Interviewer: The target is the UPF0235 protein HQN60_08610 from Deefgea, or possibly one domain of it, and the binder is an 85-residue minibinder.

Target sequence: MAHNRWFTQNGTTLTLRLHVQASGKKTECIGYYGDALKIRVATPPVSHKMNVCLVTWLADQFGVRPQQVGLNSGENSQNKVFTITGSKVSPEKLNPA

Starting design: MRLTRRERREIREILEIEFNMIWNAVQRRRRKGPNEDDEFADRIYEIVKSKESLRRYFLKKFEDDIDEELLDEKIDRFYRRLRSQ

Predicted structure:
């Protein structure tokens, strides 16, 4: 069952609530964590690369440039909020099966 | 310099994205003012008030994995861009 609460949309701006964990392999959505989408991020367990990897991955997933992805909270936390501007891709496509 | 040519290229790419996030955060803060829902922008706005604060931010973030000459180059470029507004 999809948890639509992990994102909100205001016009062309999406606000995404993410719960992230480092992984050495592949970035993928793996479930939900409360009102957040749980994402395993393909990065070594060095935290300074986590947000860069997420910006790049989100830009790709939403068909936007990295400049259209903003980090709004949780820079040093597993619980992060990002915004995406100008995407036509529905965030529901990232919901785990 | 303790980094290989490949490692320097990788760090340059990472810093480009990091500085873009900071630039966008500063622009959001300038347009919208303080915003509880955008604590990153509020914090970054305080950090960029001086080159020294921004430099410390990156040195703490990257610890020993940074090319300081490249970082200083990016910092100088960032402030030149700010001044041109």
């Amino acid at each position: 069952m999809a948890h639509n609460r992990w994102f909100t949309q205001n016009g062309t701006t999406l606000t995404l609530r993410l719960h992230v964990q480092a992984s050495g392999k592949k970035t993928e959505c793996i479930g939900y964590y409360g009102d957040a989408l749980k994402i395993r991020v393909a990065t070594p367990p060095v935290s300074h690369k986590m947000n860069v990897c997420l910006v790049t991955w989100l830009a790709d997933q939403f068909g936007v440039r990295p400049q259209q992805v903003g980090l709004n909270s949780g820079e040093n936390s597993q619980n992060k909020v990002f915004t995406i501007t100008g995407s036509k891709v529905s965030p529901e496509k990232l919901n785990p099966a | 310099m303790r980094l290989t040519r490949r490692e320097r290229r990788e760090i340059r790419e990472i810093l480009e994205i990091e500085f873009n996030m900071i630039w966008n955060a500063v622009q959001r803060r300038r347009r919208k003012g303080p915003n509880e829902d955008d604590e990153f922008a509020d914090r970054i706005y305080e950090i960029v008030k001086s080159k020294e604060s921004l430099r410390r931010y990156f040195l703490k973030k990257f610890e020993d994995d940074i090319d300081e000459e490249l970082l200083d180059e990016k910092i100088d470029r960032f402030y030149r861009r700010l001044r041109s507004q």

Where does the binder sit?

Designer: On a site combining the target's helical residues, including His48, Lys49, Val52 and Val55, with a strand from Val69 to Ser73 and a loop carrying Glu75. Every structure and outcome here is computed, not measured, with effects judged by how a predictive model rates the interface.

Interviewer: Take R43Q. The binder's Arg43, in helix 2, forms a salt bridge with the target's Glu75. What does glutamine do?

Designer: Predicted binding is reduced. Gln43 makes no stable contact, probably because it is shorter and uncharged. Elsewhere, the binder's Met21 gains contact with the target's Leu71, but its Phe40 leaves that leucine and its Glu10 loses a salt bridge to the target's Lys49.

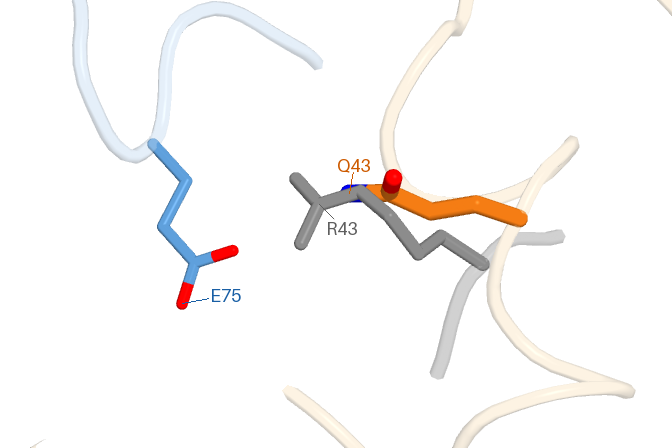
R43Q near the target's Glu75, with the old side chain gray, the new one orange and target residues blue. Here and below, any dashes link polar atoms that lie close in one sampled model; only those that persist from model to model count as bonds in the text.

Interviewer: What about D65V? Asp65, in a binder loop, only grazes the target's His48.

Designer: That design is far less likely to bind, by the model, which finds no convincing pose. So faint a contact doesn't explain this. Aspartate may help shape the loop in a way valine cannot.

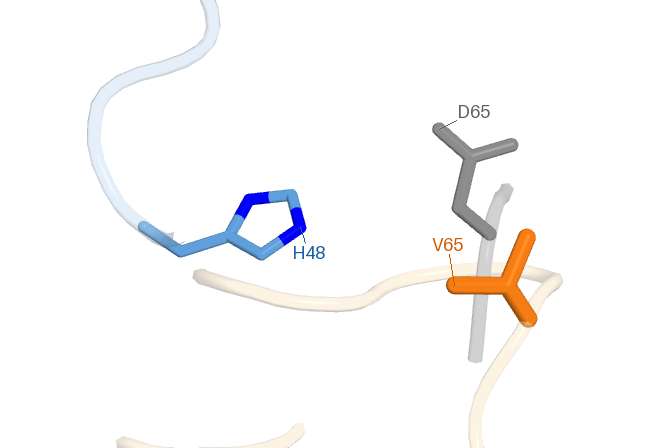
D65V with the target's His48.

Interviewer: In the binder's helix 1, Met21 rests against the target's Val55. How does M21V fare?

Designer: It is a much poorer predicted binder, with no reliable placement. Valine is also hydrophobic, but it probably lacks methionine's reach, and its branching near the backbone suits helices less well.

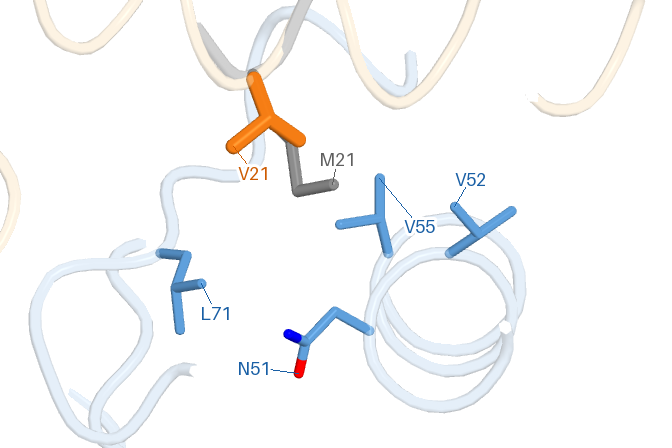
M21V laid onto the earlier design's pose, with the target's Asn51, Val52, Val55 and Leu71.

Interviewer: On the same helix, Ile14 lies against the target's Lys49. And I14W?

Designer: Predicted binding is greatly reduced, and the model cannot dock the design with confidence. Tryptophan's large, rigid rings may not fit here.

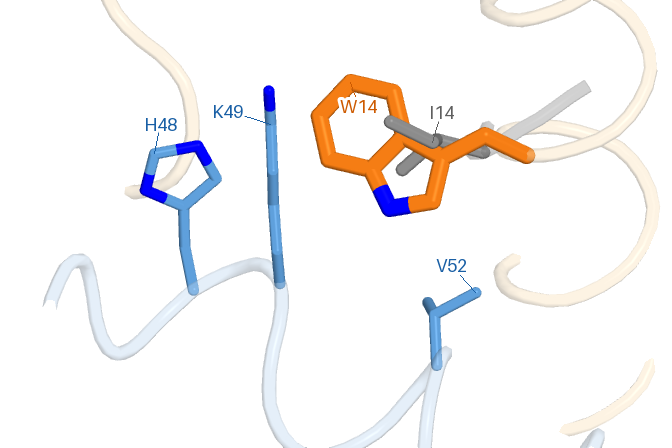
I14W with the target's His48, Lys49 and Val52.

Interviewer: Phe62, in the binder's helix 3, packs against the target's His48. What happens with F62W?

Designer: Predicted binding is greatly improved, making this the best design so far. Trp62 keeps the contact, and its broader rings plausibly cover the histidine better. The binder's Met21 also reaches the target's Leu71, although its Glu10 loses the bridge to the target's Lys49.

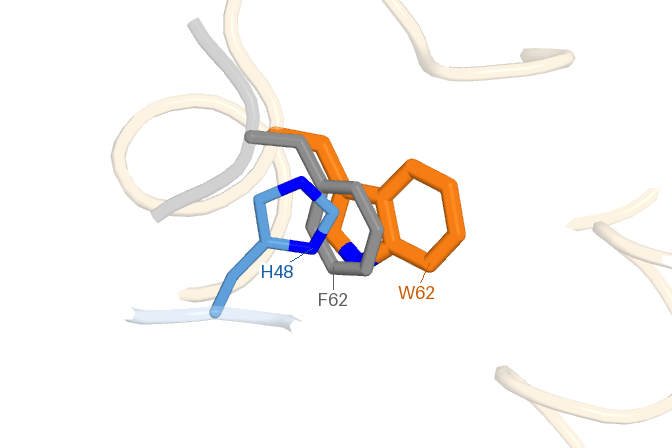
F62W with the target's His48.

Interviewer: With Trp62 carried forward, consider K61E. The binder's Lys61 touches the target's His48 and pairs with its Glu75.

Designer: This is a poorer predicted binder. Glu61 still meets the histidine, but now puts a negative charge beside Glu75. Repulsion replacing attraction is the likely cause.

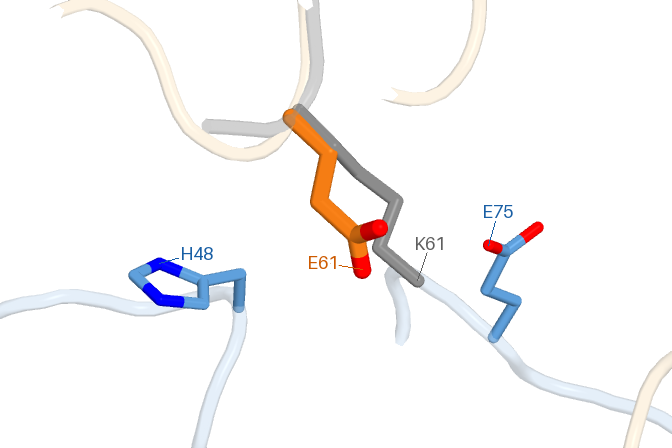
K61E with the target's His48 and Glu75.

Interviewer: Tyr57, also in the binder's helix 3, both packs against the target's Glu75 and hydrogen-bonds to it. What of Y57D?

Designer: By the model, it is much less likely to bind. Asp57 has no lasting contact, the pose shifts, and the binder's Glu39 loses its hydrogen bond to the backbone of the target's Gly74. A short acid presumably replaces neither the ring nor its hydroxyl.

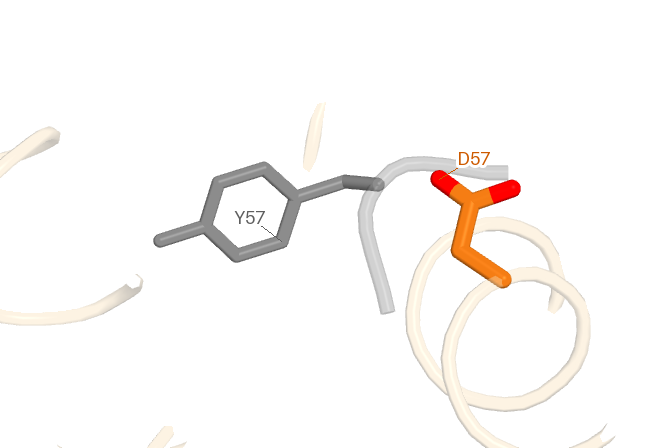
Y57D, with the old binder laid onto the new pose and no target residue close enough to draw.

Interviewer: How about D37Y, in a binder loop where Asp37 just brushes the target's Asn72?

Designer: Predicted binding is sharply reduced. Tyr37 only skims the target's Ser73, and the binder's Phe40 comes off the target's Leu71. These small changes leave the size of the drop unexplained, though the loop's shape may be disturbed.

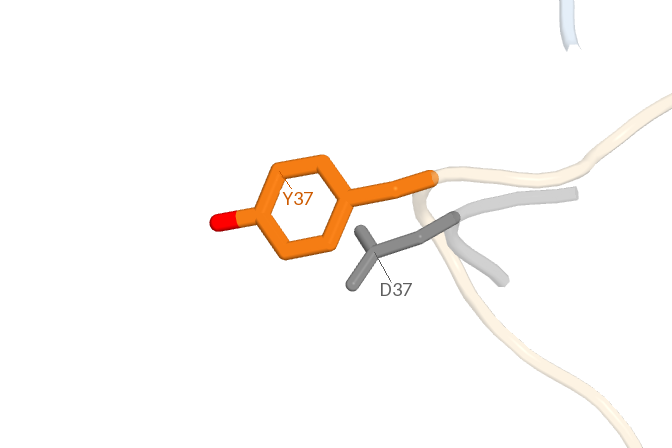
D37Y, with no target residue close enough to draw.

Interviewer: Back to the binder's Lys61, with its contact to the target's His48 and salt bridge to Glu75. What does K61Q give?

Designer: Predicted binding is essentially unchanged, so lysine stays. Gln61 packs against His48, makes a backbone hydrogen bond with it, and hydrogen-bonds to Glu75. Set beside K61E, this suggests a neutral donor can stand in for the positive charge, whereas an acid cannot.

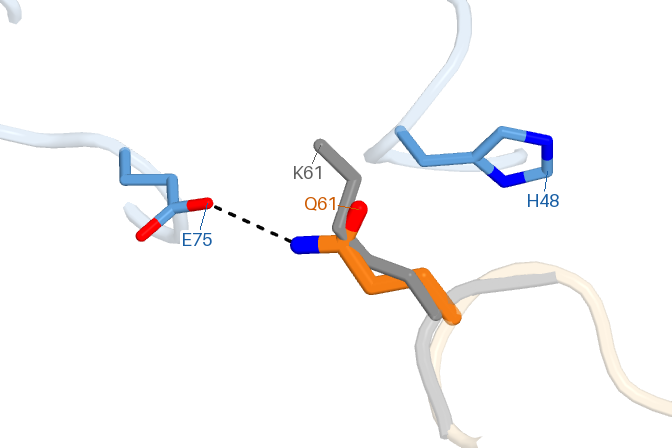
K61Q with the target's His48 and Glu75.

Interviewer: And Y57G, removing the binder side chain that lies against the target's Glu75 and hydrogen-bonds to it?

Designer: The result is a far poorer predicted binder. Gly57 holds no contact, and the binder's Lys61 loses its bridge to Glu75 too. Glycine may loosen the helix, but together with Y57D this points to the missing tyrosine itself.

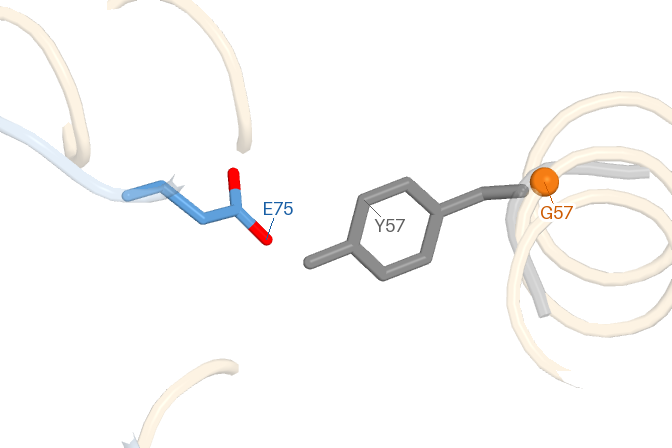
Y57G with the target's Glu75.

Interviewer: R43M puts methionine in place of the binder arginine that pairs with the target's Glu75. How does that go?

Designer: It is far less likely to bind, according to the model. Met43 hardly meets Glu75. It has length but no charge, so length alone appears insufficient.

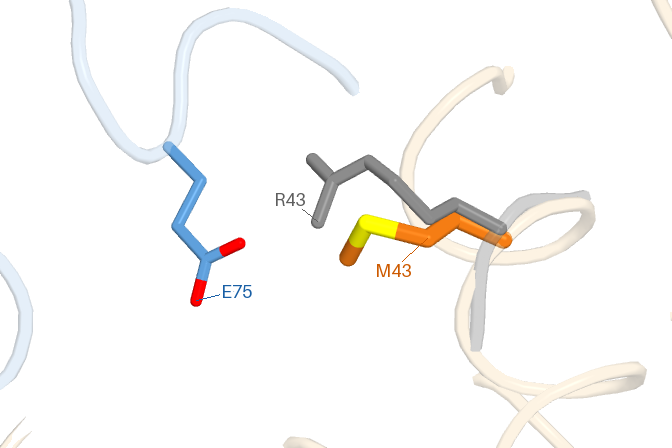
R43M with the target's Glu75.

Interviewer: The binder's Glu39, in helix 2, hydrogen-bonds backbone to backbone with the target's Asn72, packs against Ser73 and bonds to the backbone of Gly74. What does E39R do?

Designer: Predicted binding is reduced. Arg39 keeps only the backbone link to Asn72, which needs no particular side chain. Glutamate probably accepts a hydrogen bond from Gly74, something arginine's side chain cannot do.

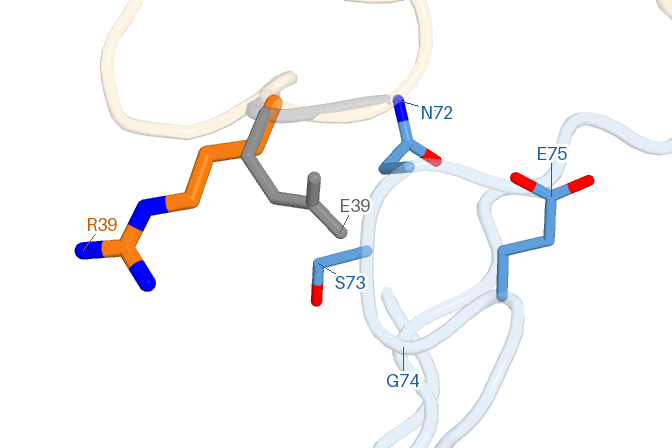
E39R with the target's Asn72, Ser73, Gly74 and Glu75.

Interviewer: What if R43Y puts a tyrosine where the binder's Arg43 bridges to the target's Glu75?

Designer: That makes a much poorer predicted binder. Tyr43 scarcely touches Glu75, and the binder's Asp38 stops packing against the target's Asn72. Glutamine, methionine and tyrosine all give up the salt bridge, which suggests the charge matters here.

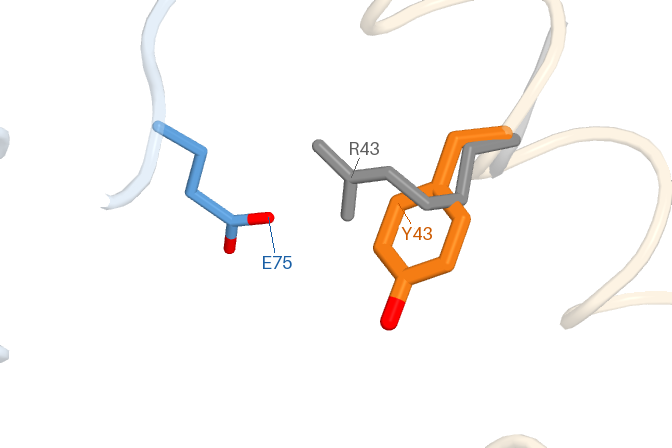
R43Y with the target's Glu75.

Interviewer: Arg28, in the binder's helix 1, hydrogen-bonds to the backbone of the target's Leu71. What is the outcome of R28I?

Designer: Predicted binding is heavily reduced. Ile28 only grazes the target's Leu71 and Asn72, and the binder's Phe40 loses its packing against Asn72. The binder's Met21 gains contact with the target's Asn51, and its Asn24 bonds to the backbone of the target's Val69. Apparently neither makes up for losing a long hydrogen-bond donor.

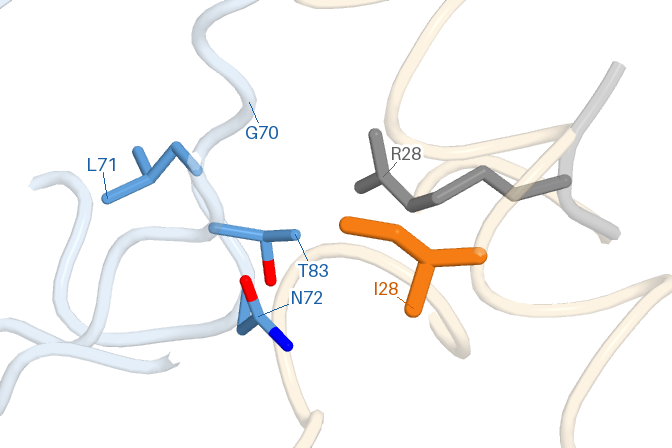
R28I with the target's Gly70, Leu71, Asn72 and Thr83.

Interviewer: And R28Y, at that same link to the backbone of the target's Leu71?

Designer: The model rates it much less likely to bind and settles on no trustworthy pose. Tyrosine can donate a hydrogen bond, but its stiff ring probably cannot aim it as flexible arginine does.

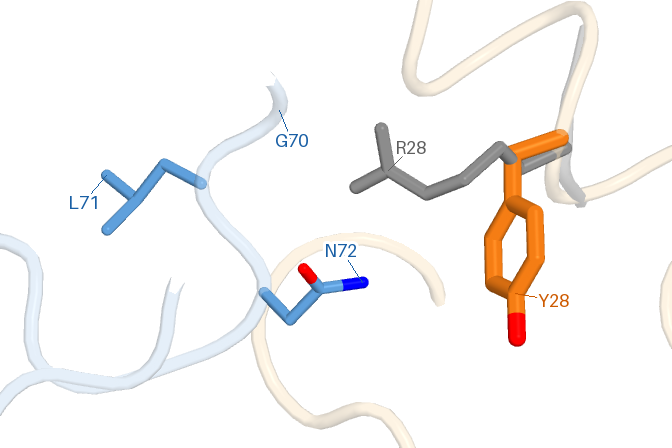
R28Y laid onto the earlier design's pose, with the target's Gly70, Leu71 and Asn72.

Interviewer: The binder's loop residue Asp38 sits against the target's Asn72 and hydrogen-bonds to it. How does D38E compare?

Designer: It is a far poorer predicted binder, without a credible pose. The charge is the same, so the extra methylene may push the carboxylate out of position or unsettle the loop.

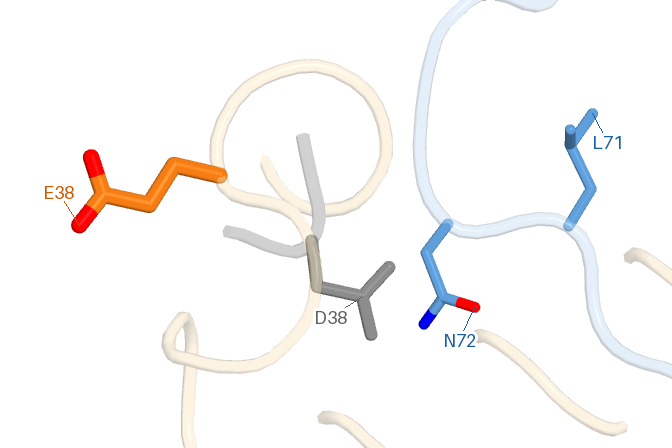
D38E laid onto the earlier design's pose, with the target's Leu71 and Asn72.

Interviewer: E39D shortens the binder's Glu39, which contacts the target's Asn72, Ser73 and Gly74. What follows?

Designer: Predicted binding is greatly reduced. Asp39 keeps the backbone link to Asn72 and the packing against Ser73, but loses the bond to Gly74, probably by falling short. Arginine loses that bond too, although the contacts don't say why aspartate fares worse.

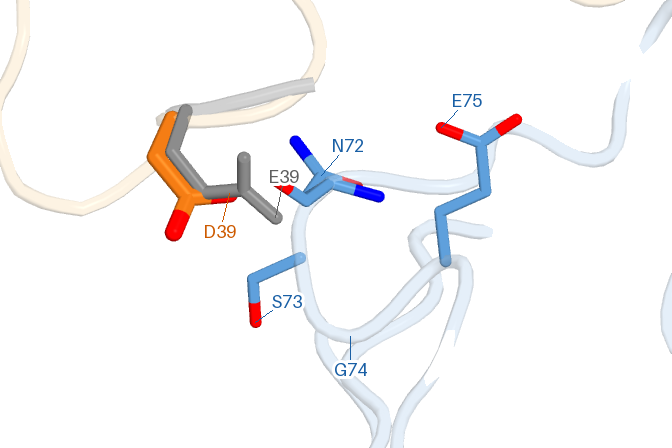
E39D with the target's Asn72, Ser73, Gly74 and Glu75.

Interviewer: In the best design so far, the binder's Ile14 lies against the target's Lys49 and Val52. What about I14E?

Designer: Predicted binding is improved, and this becomes the best design so far. Glu14 forms a salt bridge with Lys49 while still touching Val52, and the binder's Asp65 gains a hydrogen bond to the target's His48. Unlike tryptophan, glutamate is slim and complements the lysine's charge, which likely accounts for the gain.

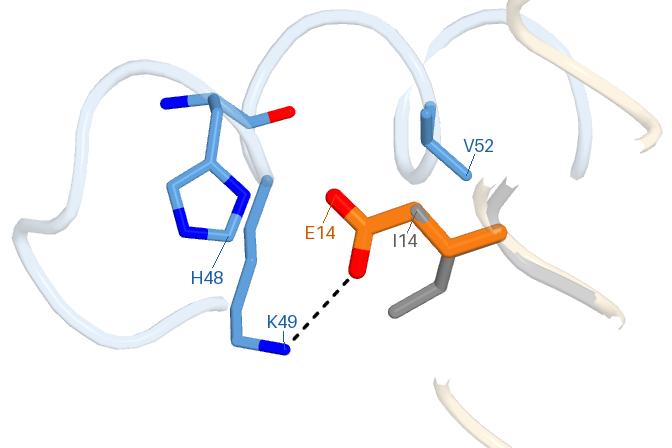
I14E with the target's His48, Lys49 and Val52.

Interviewer: Keeping Trp62 and Glu14, take E18Y. Glu18, in the binder's helix 1, rests on the target's Val52.

Designer: This design is a better predicted binder, so the substitution is kept. Tyr18 packs against the target's His48, Val52 and Glu75 and hydrogen-bonds to its Asn51 and Glu75. The ring and hydroxyl seem to span the target's helix and loop. The binder's Ile17 also gains contact with the target's Pro66, and its Lys61 bonds to the target's Asn76. The binder's Trp62 now hydrogen-bonds to His48, while its Asp65 no longer does.

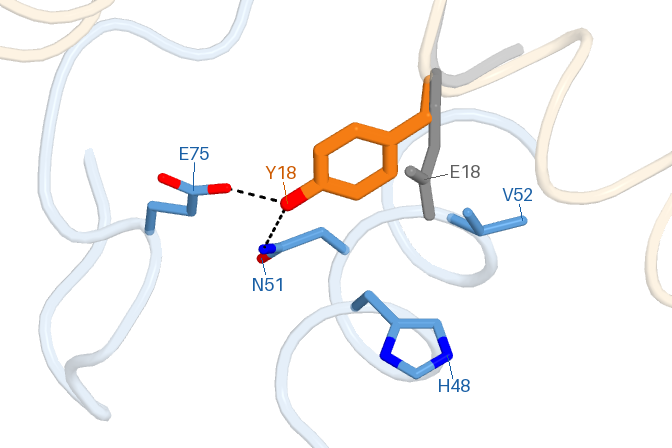
E18Y with the target's His48, Asn51, Val52 and Glu75.

Interviewer: Which design is best overall?

Designer: The one carrying F62W, I14E and E18Y. It is a far better predicted binder than the start, with a confidently modelled interface, though whether it really binds is unknown.

Final design: MRLTRRERREIREELEIYFNMIWNAVQRRRRKGPNEDDEFADRIYEIVKSKESLRRYFLKKWEDDIDEELLDEKIDRFYRRLRSQ

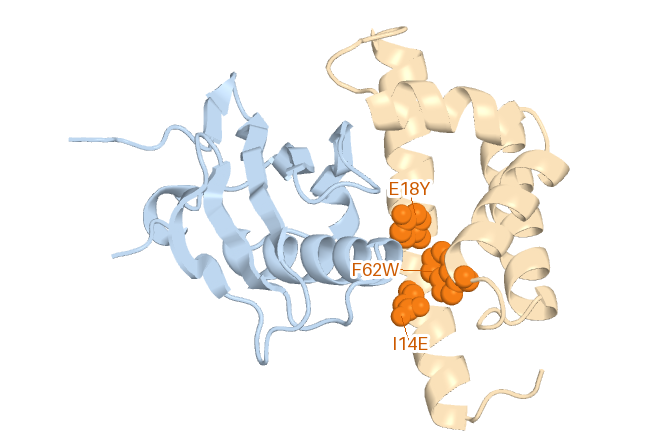
The final complex, with the target pale blue, the binder pale orange and side chains that differ from the start as orange spheres.

Interviewer: So what does this target want from a binder?

Designer: Around the target's Glu75, the predictions favor hydrogen-bond donors and positive charge from the binder: Arg43, Tyr57, Tyr18, and lysine or glutamine at 61. The target's His48 suits aromatic cover from the binder's Trp62 and Tyr18. Its Lys49 suits an acid at binder position 14, joined in the final model by Glu10. Its Val52, Val55 and Leu71 take hydrophobic packing from the binder's Ile17, Met21 and Phe40, though only Met21 of these is probed by a substitution.

Along the target's strand and the adjoining loop, the predictions favor precise reach: the binder's Arg28 to the Leu71 backbone, Asp38 to Asn72, and Glu39 to the Gly74 backbone. In the binder, they argue against swapping one acid for the other at 38 or 39, removing the charge at 43, an acid at 61, tryptophan at 14, and short side chains at 21 or 57. They also favor keeping the loop residues Asp37 and Asp65, where the hydrophobic replacements are costly even though those aspartates make little contact with the target.